The target is a bacterial DUF523 domain-containing protein.

Target sequence: MRRSKRVVFLAHCILNGNSKVMGLTLYGGAMKSVVNEHLNKGTGMIQLPCPETTFIGLRRWGMSKNQYDTANYRRHCRNLLIPYVEQMKEYQSDGYILEGIIGIDGSPSCGVNYVSMGYKGGMIDEADKQASMLSEQAGQGIYIEELKKLLNEYKIQVEFLAVDEKAQVE

Starting binder: SELLKLIKEKKEEIKKAAEGLKEKDKQYILKNFNYVAAVLVMRLKKKGDMSEEKLMKKLMISYEEALENVEYYKENQ

Co-folded model of the target and the binder:
Amino acid sequence: MRRSKRVVFLAHCILNGNSKVMGLTLYGGAMKSVVNEHLNKGTGMIQLPCPETTFIGLRRWGMSKNQYDTANYRRHCRNLLIPYVEQMKEYQSDGYILEGIIGIDGSPSCGVNYVSMGYKGGMIDEADKQASMLSEQAGQGIYIEELKKLLNEYKIQVEFLAVDEKAQVE
Amino acid sequence: SELLKLIKEKKEEIKKAAEGLKEKDKQYILKNFNYVAAVLVMRLKKKGDMSEEKLMKKLMISYEEALENVEYYKENQ
């Protein structure tokens, strides 16, 4: 058997749009272009657990990074990630190539380069008013921040990549 | 804009369809649709992002999903 010795780690929703906040999914299941790219390269794909569905549940409404930035959520994110960082260390120690960690830009949890920020919650009935409160800002999602802390602790070097979910319109 | 007009229209249709649901379920559906609408309006204001036509198609997908959830919650109350 000829194993590639290459693995990539994917934010949950790249392989499962059904876990996104209702109405934010732009594809039916998996991001086809991302999946096909790695299949064609022979790279093993490892899906990270979704921090939001495992903390709040599937029935959640949209929130921005400022609303997720709590000690409880950060601890939750860290606990989900430890086994995956241990896997990364195991692969790397055995000479495997960690091809990257792929996040989802715009996501308050999984954003790599930019995140949604500024939503305050509550009953806001007018979309234009809410849009003036909401913005995309340079920065990393809570889950990505906690992952980077763990990678530092484990002395793992790996590239962070992002997909933009807008480019994945079905 | 046509997107803002569509948002107003579909929000009212969701409100009507959700009559009779428990208040928590109604609020979940409406708050979620409202957040999605806000994201789409934000993207409309960004030049070179997505066309208004694509944003309206995305809104309609979210609207259809909201109506499916209304029916699901009515059957599972």
């Amino acid at each position: 058997m000829r194993r590639s010795k290459r693995v990539v780690f994917l934010a949950h929703c790249i392989l499962n749009g059904n876990s996104k906040v209702m109405g934010l999914t732009l594809y039916g299941g998996a991001m086809k272009s991302v999946v096909n790219e790695h299949l064609n390269k022979g790279t093993g794909m490892i899906q990270l657990p979704c921090p939001e569905t495992t903390f709040i549940g599937l029935r959640r409404w949209g929130m921005s990074k400022n609303q997720y930035d709590t000690a409880n959520y950060r601890r939750h994110c860290r606990n989900l990630l430890i086994p995956y960082v241990e896997q990364m260390k195991e692969y790397q120690s055995d000479g495997y190539i960690l091809e990257g960690i792929i996040g989802i830009d715009g996501s308050p949890s999984c954003g790599v380069n930019y995140v949604s920020m500024g939503y305050k919650g509550g009953m806001i009935d007018e979309a234009d008013k809410q849009a003036s409160m909401l913005s995309e800002q340079a920065g990393q999602g809570i889950y990505i921040e906690e992952l980077k802390k763990l990678l530092n602790e484990y002395k793992i070097q790996v590239e962070f990549l992002a997909v933009d979910e807008k480019a994945q319109v079905e | 804009s046509e997107l803002l007009k569509l948002i107003k229209e579909k929000k009212e249709e969701i409100k009507k369809a959700a009559e009779g649901l428990k208040e928590k379920d109604k609020q979940y559906i409406l708050k979620n649709f409202n957040y999605v609408a806000a994201v789409l309006v934000m993207r409309l204001k960004k030049k070179g992002d997505m066309s208004e036509e694509k944003l309206m198609k995305k809104l309609m997908i979210s609207y259809e999903e909201a109506l499916e959830n209304v029916e699901y919650y009515k059957e599972n109350q």

All structures and mutation effects here come from computation, not from experiment.

## Variant 1: position 34

Binder asparagine 34 goes to glutamine. In the reference, initially the starting binder, it hydrogen-bonds to the backbone of target Ile124.

The mutation is predicted to be harmless, and the reference stays. The longer amide keeps that bond and reaches target Ala127 and Gln130, but binder Lys45 loses its salt bridge to target Asp128, perhaps cancelling the gain.

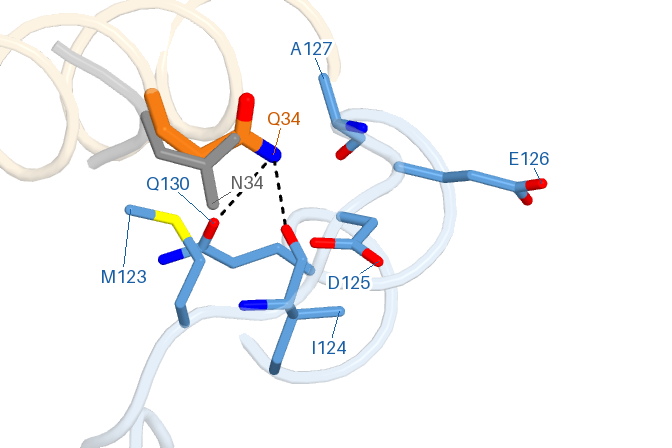
Asparagine 34 to glutamine near target Ile124, Ala127 and Gln130, with the old side chain gray, the new one orange and target residues blue. Dashes in these pictures mark polar contacts in a single prediction; some don't hold up in repeat predictions, and the text doesn't count them.

## Variant 2: positions 4, 31, 35 and 69

The binder mutations are leucine 4 to tyrosine, lysine 31 to threonine, tyrosine 35 to leucine and asparagine 69 to isoleucine. Lys31 lies against target Trp61 and Met123, and Tyr35 against Gly62, Met63, Tyr119 and Leu134. The other two are peripheral.

The modelled interface deteriorates, leaving no reliable placement for the binder. Losing the well-packed tyrosine ring is a plausible cause, though it is not isolated.

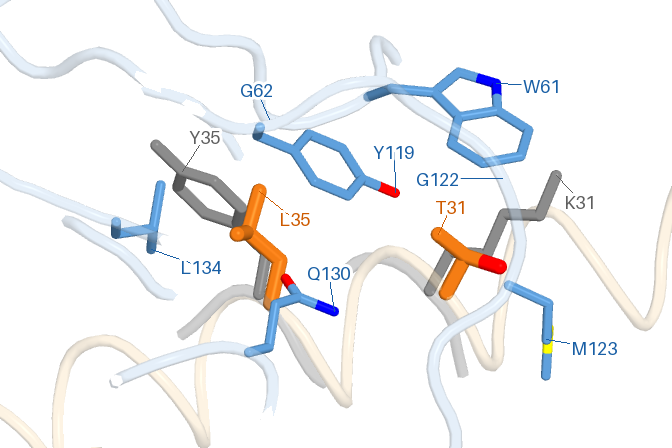
Tyrosine 35 to leucine and lysine 31 to threonine near target Trp61, Tyr119 and Met123.

## Variant 3: positions 32 and 58

Binder asparagine 32, touching target Met22 and Trp61, becomes histidine. Lysine 58, touching target Leu26, becomes arginine.

Predicted affinity holds about steady, so neither is kept. His32 adds target Val21 and a hydrogen bond to the Met22 backbone, while Arg58 stays on Leu26. Packing lost elsewhere may offset these additions.

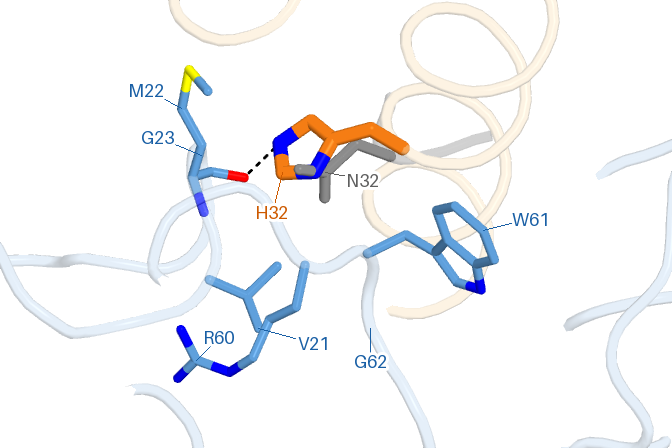
Asparagine 32 to histidine beside target Val21, Met22 and Trp61.

## Variant 4: positions 35 and 62

Binder tyrosine 35 goes to isoleucine and serine 62 to asparagine. The tyrosine sits among target Gly62, Met63, Tyr119 and Leu134, while the serine only grazes Gly23.

The pair is predicted to be harmful, and the complex cannot be modelled with confidence. Isoleucine is hydrophobic, but probably too short to replace the ring.

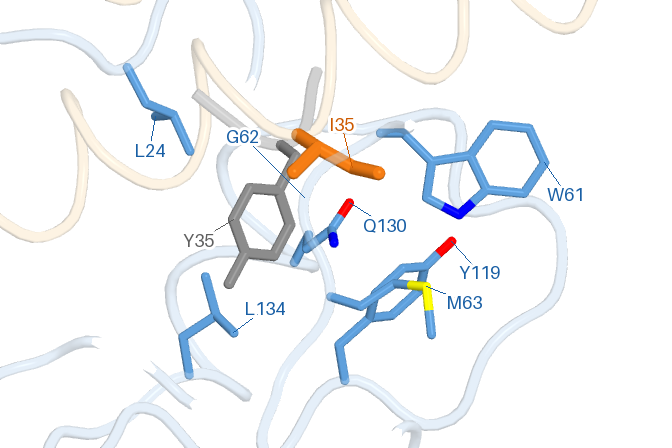
Tyrosine 35 to isoleucine among target Gly62, Met63, Tyr119 and Leu134.

## Variant 5: positions 27, 35, 42 and 58

This variant takes binder glutamine 27 to methionine, tyrosine 35 to glutamine, methionine 42 to glutamine and lysine 58 to valine. These contact, respectively, target Met123, the Tyr119 patch, Leu134 through Glu136, and Leu26.

Predicted affinity decreases, and the binding geometry becomes uncertain. Putting polar amides in place of both Tyr35 and Met42 may strip too much nonpolar packing from target Leu134.

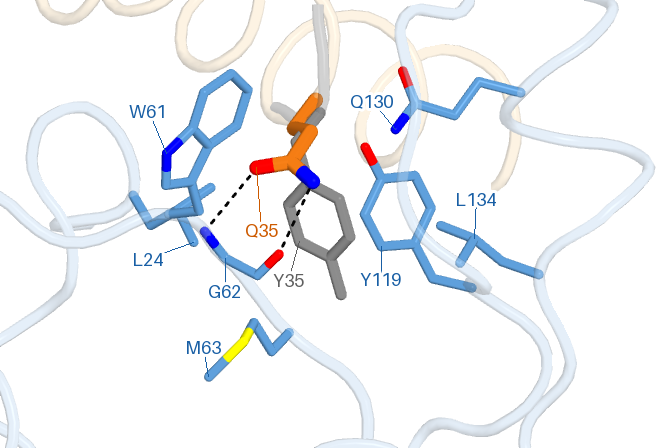
Tyrosine 35 to glutamine near target Met63, Tyr119 and Leu134.

## Variant 6: positions 38 and 62

Binder alanine 38, resting on target Gln130, becomes arginine. Serine 62, at the edge of target Gly23, becomes methionine.

The modelled interface deteriorates and no dependable arrangement emerges. Both side chains grow considerably, so crowding at either site could be responsible.

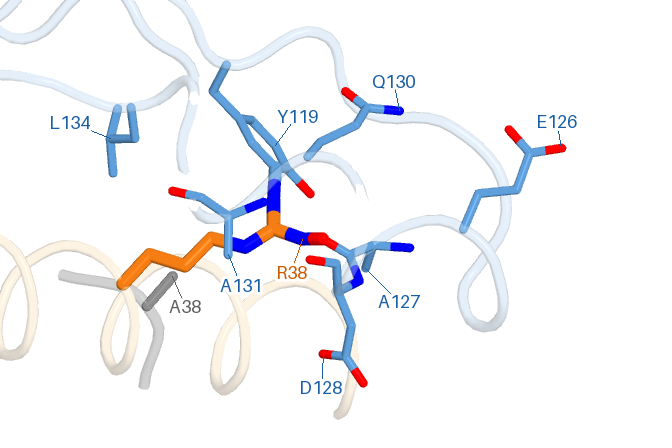
Alanine 38 to arginine near target Ala127, Gln130 and Ala131.

## Variant 7: position 43

Binder arginine 43, which lies along target Lys166, goes to leucine.

This is predicted to be harmless but is not adopted. Leucine still packs on Lys166, suggesting that the arginine's positive charge matters little here.

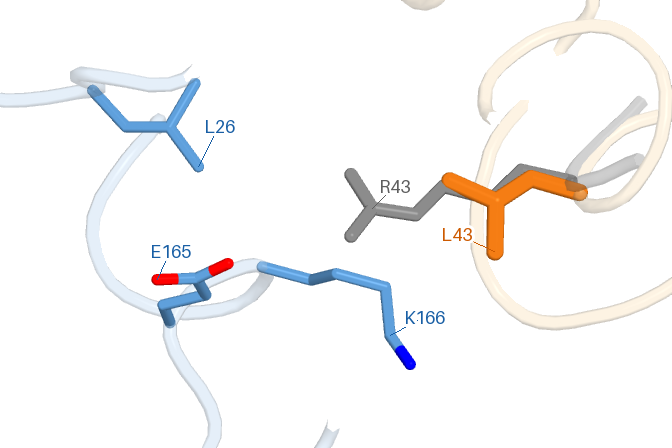
Arginine 43 to leucine beside target Lys166.

## Variant 8: position 36

Binder valine 36, covering target Gly23 and Leu24, goes to alanine.

Predicted affinity barely moves, and valine stays. Alanine loses Leu24, but binder Asn32, Asn34 and Tyr35 gain hydrogen bonds to the target backbone, which may compensate.

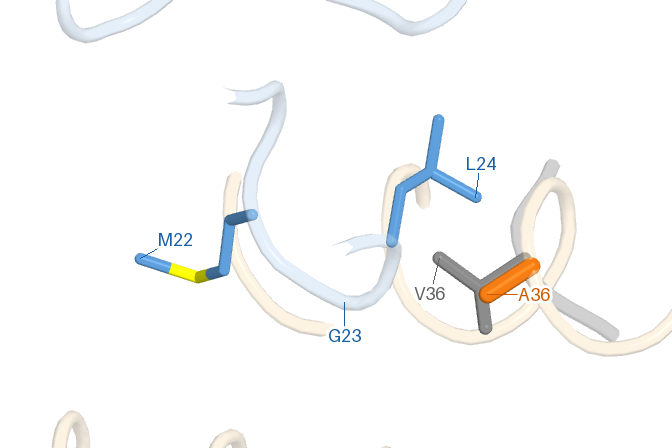
Valine 36 to alanine beside target Gly23 and Leu24.

## Variant 9: position 32

Binder asparagine 32 becomes lysine, changing a contact with target Met22 and Trp61.

The modelled interface is essentially as good as before, and the reference is unchanged. Lysine keeps Trp61 and swaps Met22 for a hydrogen bond to the Arg59 backbone, apparently an even trade.

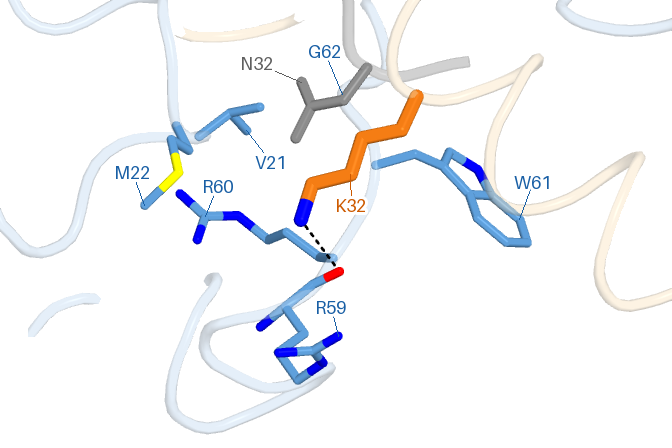
Asparagine 32 to lysine near target Met22, Arg59 and Trp61.

## Variant 10: positions 7, 25, 38 and 43

The binder mutations are isoleucine 7 to leucine, aspartate 25 to phenylalanine, alanine 38 to serine and arginine 43 to glutamate. Asp25 forms a salt bridge with target Arg59. The others touch target Ala127, Gln130 and Lys166, respectively.

Together they are predicted to be harmful, with no trustworthy model of the complex. Phenylalanine cannot make the salt bridge, which is one possible explanation among several.

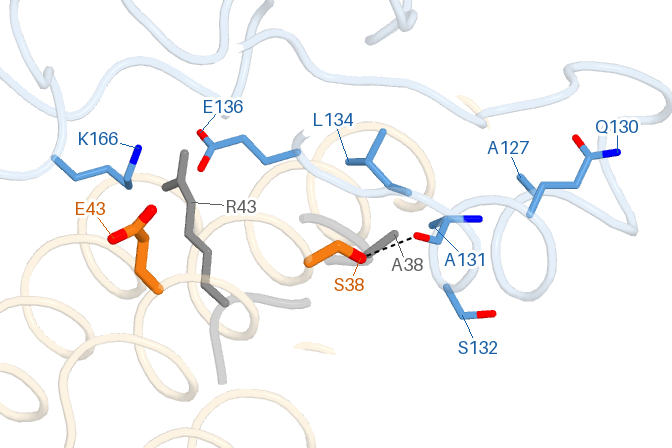
Arginine 43 to glutamate and alanine 38 to serine near target Lys166 and Gln130.

## Variant 11: positions 31 and 45

Binder lysine 31 goes to histidine and lysine 45 to arginine. Lys31 packs against target Trp61 and Met123, and Lys45 pairs with Asp128.

Predicted affinity increases, and this becomes the reference. His31 contacts target Trp61 and Ile124, while Arg45 trades the salt bridge for hydrogen bonds to the Ala131 and Leu134 backbone. Binder Tyr35 also bonds to the backbone of target Met63. A ring may suit the nonpolar neighbours of position 31, and arginine offers more hydrogen-bond donors than lysine, but their contributions cannot be separated.

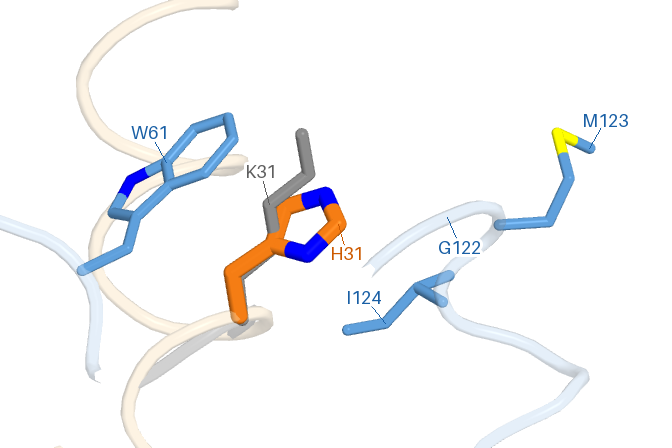
Lysine 31 to histidine near target Trp61, Met123 and Ile124.

## Variant 12: position 36

Binder valine 36, still on target Gly23 and Leu24, becomes asparagine.

The mutation is predicted to be harmless and is not carried forward. Asparagine keeps Leu24 and hydrogen-bonds to the backbone of target Met22. Exposed backbone probably lets this site accept a compact polar residue.

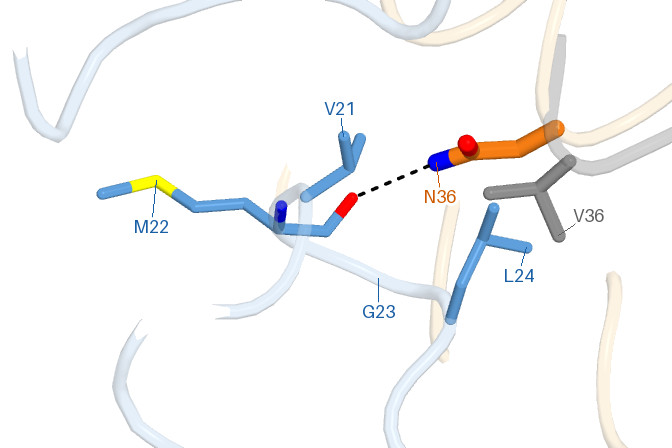
Valine 36 to asparagine beside target Met22, Gly23 and Leu24.

## Variant 13: positions 35 and 36

Binder tyrosine 35 goes to leucine and valine 36 to lysine. Tyr35 now packs against target Leu24, Gly62, Met63 and Tyr119 and bonds to the Met63 backbone. Val36 covers Gly23 and Leu24.

The modelled interface deteriorates, and the binder's position is again unresolved. Every replacement of Tyr35 has ended this way, which implicates it, although lysine could also fit poorly at 36.

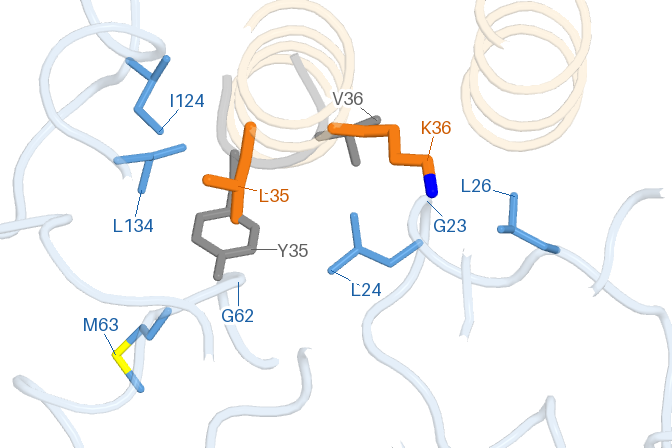
Tyrosine 35 to leucine and valine 36 to lysine near target Gly23, Leu24 and Met63.

## Variant 14: positions 32 and 58

Binder asparagine 32 becomes phenylalanine and lysine 58 becomes tyrosine. Asn32 currently touches target Met22 and bonds to its backbone, while Lys58 touches target Leu26 and Val169.

Predicted affinity decreases, so both are dropped. Phe32 spreads over target Met22 and Arg59 through Trp61, and Tyr58 keeps the lysine's partners. However, the Met22 hydrogen bond disappears, as do the links from binder Asp25 to target Arg59 and from binder Asn34 to target Ile124. The extra packing may not repay these polar losses.

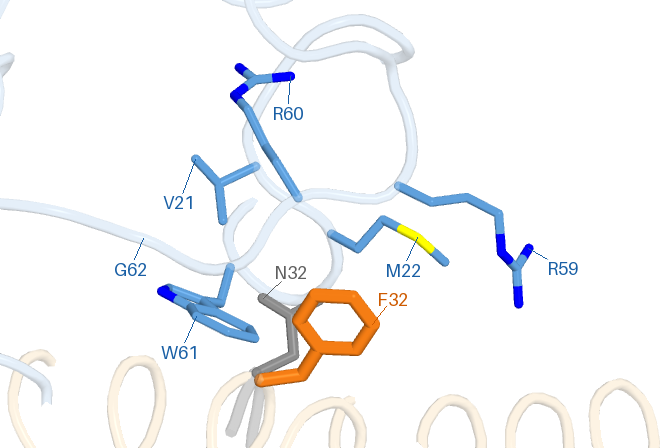
Asparagine 32 to phenylalanine near target Met22, Arg59, Arg60 and Trp61.

## Variant 15: position 27

Binder glutamine 27, now only brushing target Trp61, goes to glutamate.

The change is predicted to be helpful and enters the reference. Glu27 makes only marginal contact with target Trp61 and Ile124, so the contacts do not explain the gain.

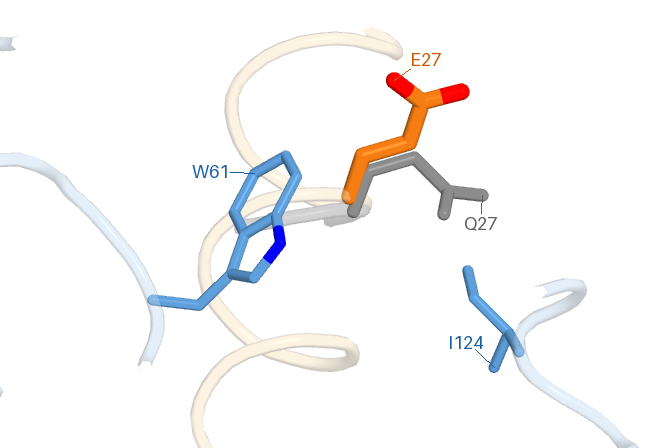
Glutamine 27 to glutamate near target Trp61 and Ile124.

## Variant 16: positions 24, 39, 58 and 69

This variant takes binder lysine 24 to glutamate, valine 39 to leucine, lysine 58 to methionine and asparagine 69 to alanine. Val39 rests on target Leu24 and Lys58 on Leu26. Lys24 and Asn69 just skim target Arg59 and Met22, respectively.

The modelled interface improves, and all four are kept. Leu39 reaches target Leu134, and Met58 contacts both Leu26 and Val169, while positions 24 and 69 remain peripheral. Better hydrophobic packing may contribute, as may a negative charge near target Arg59, but no single mutation can be credited.

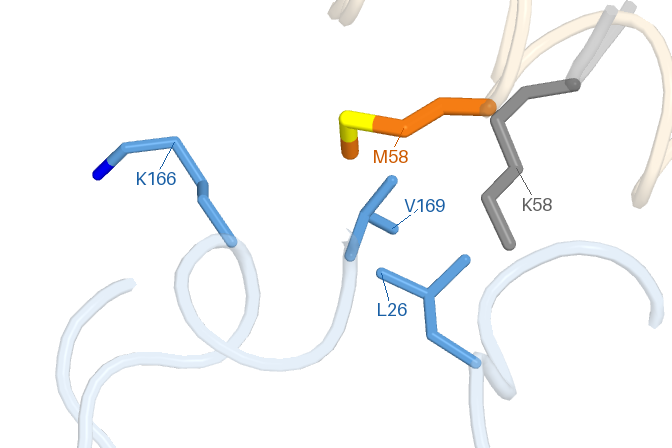
Lysine 58 to methionine beside target Leu26, Lys166 and Val169.

## The resulting design

The best design overall combines the mutations of variants 11, 15 and 16. Its modelled interface is confident and far better than that of the starting binder.

Final binder: SELLKLIKEKKEEIKKAAEGLKEEDKEYILHNFNYVAALLVMRLRKKGDMSEEKLMKMLMISYEEALEAVEYYKENQ

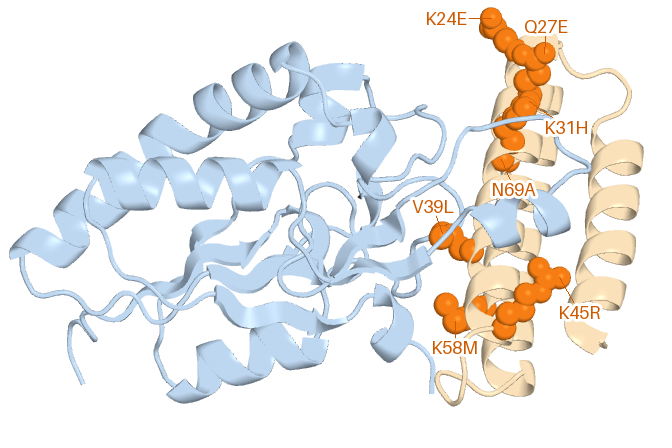
The final complex, with the target pale blue, the binder pale orange and side chains that differ from the start as orange spheres.

## What the predictions favor

The binder's second helix carries most of the interface. The predictions favor keeping Tyr35 against target Gly62, Met63 and Tyr119, where it both packs and hydrogen-bonds. Around it, they favor nonpolar Leu39 and Met42 on target Leu134, a small Ala38 against target Ala127 and Gln130, and His31 on target Trp61 and Ile124. On the third helix, Met58 covers target Leu26 and Val169.

Polar binder residues complete the fit. Asp25 pairs with target Arg59, Arg45 again pairs with target Asp128 in the final model, and Arg43 and Lys46 pair with target Glu136. Asn32 and Asn34 hydrogen-bond to the target's loop backbone. Glutamate is preferred to glutamine at 27, for unclear reasons.

Some latitude is predicted for histidine or lysine at 32, glutamine at 34, alanine or asparagine at 36, and leucine at 43. The predictions argue most consistently against replacing Tyr35, and more tentatively against changing Ala38, removing Asp25, or combining phenylalanine at 32 with tyrosine at 58. Each of these warnings rests on variants with several mutations.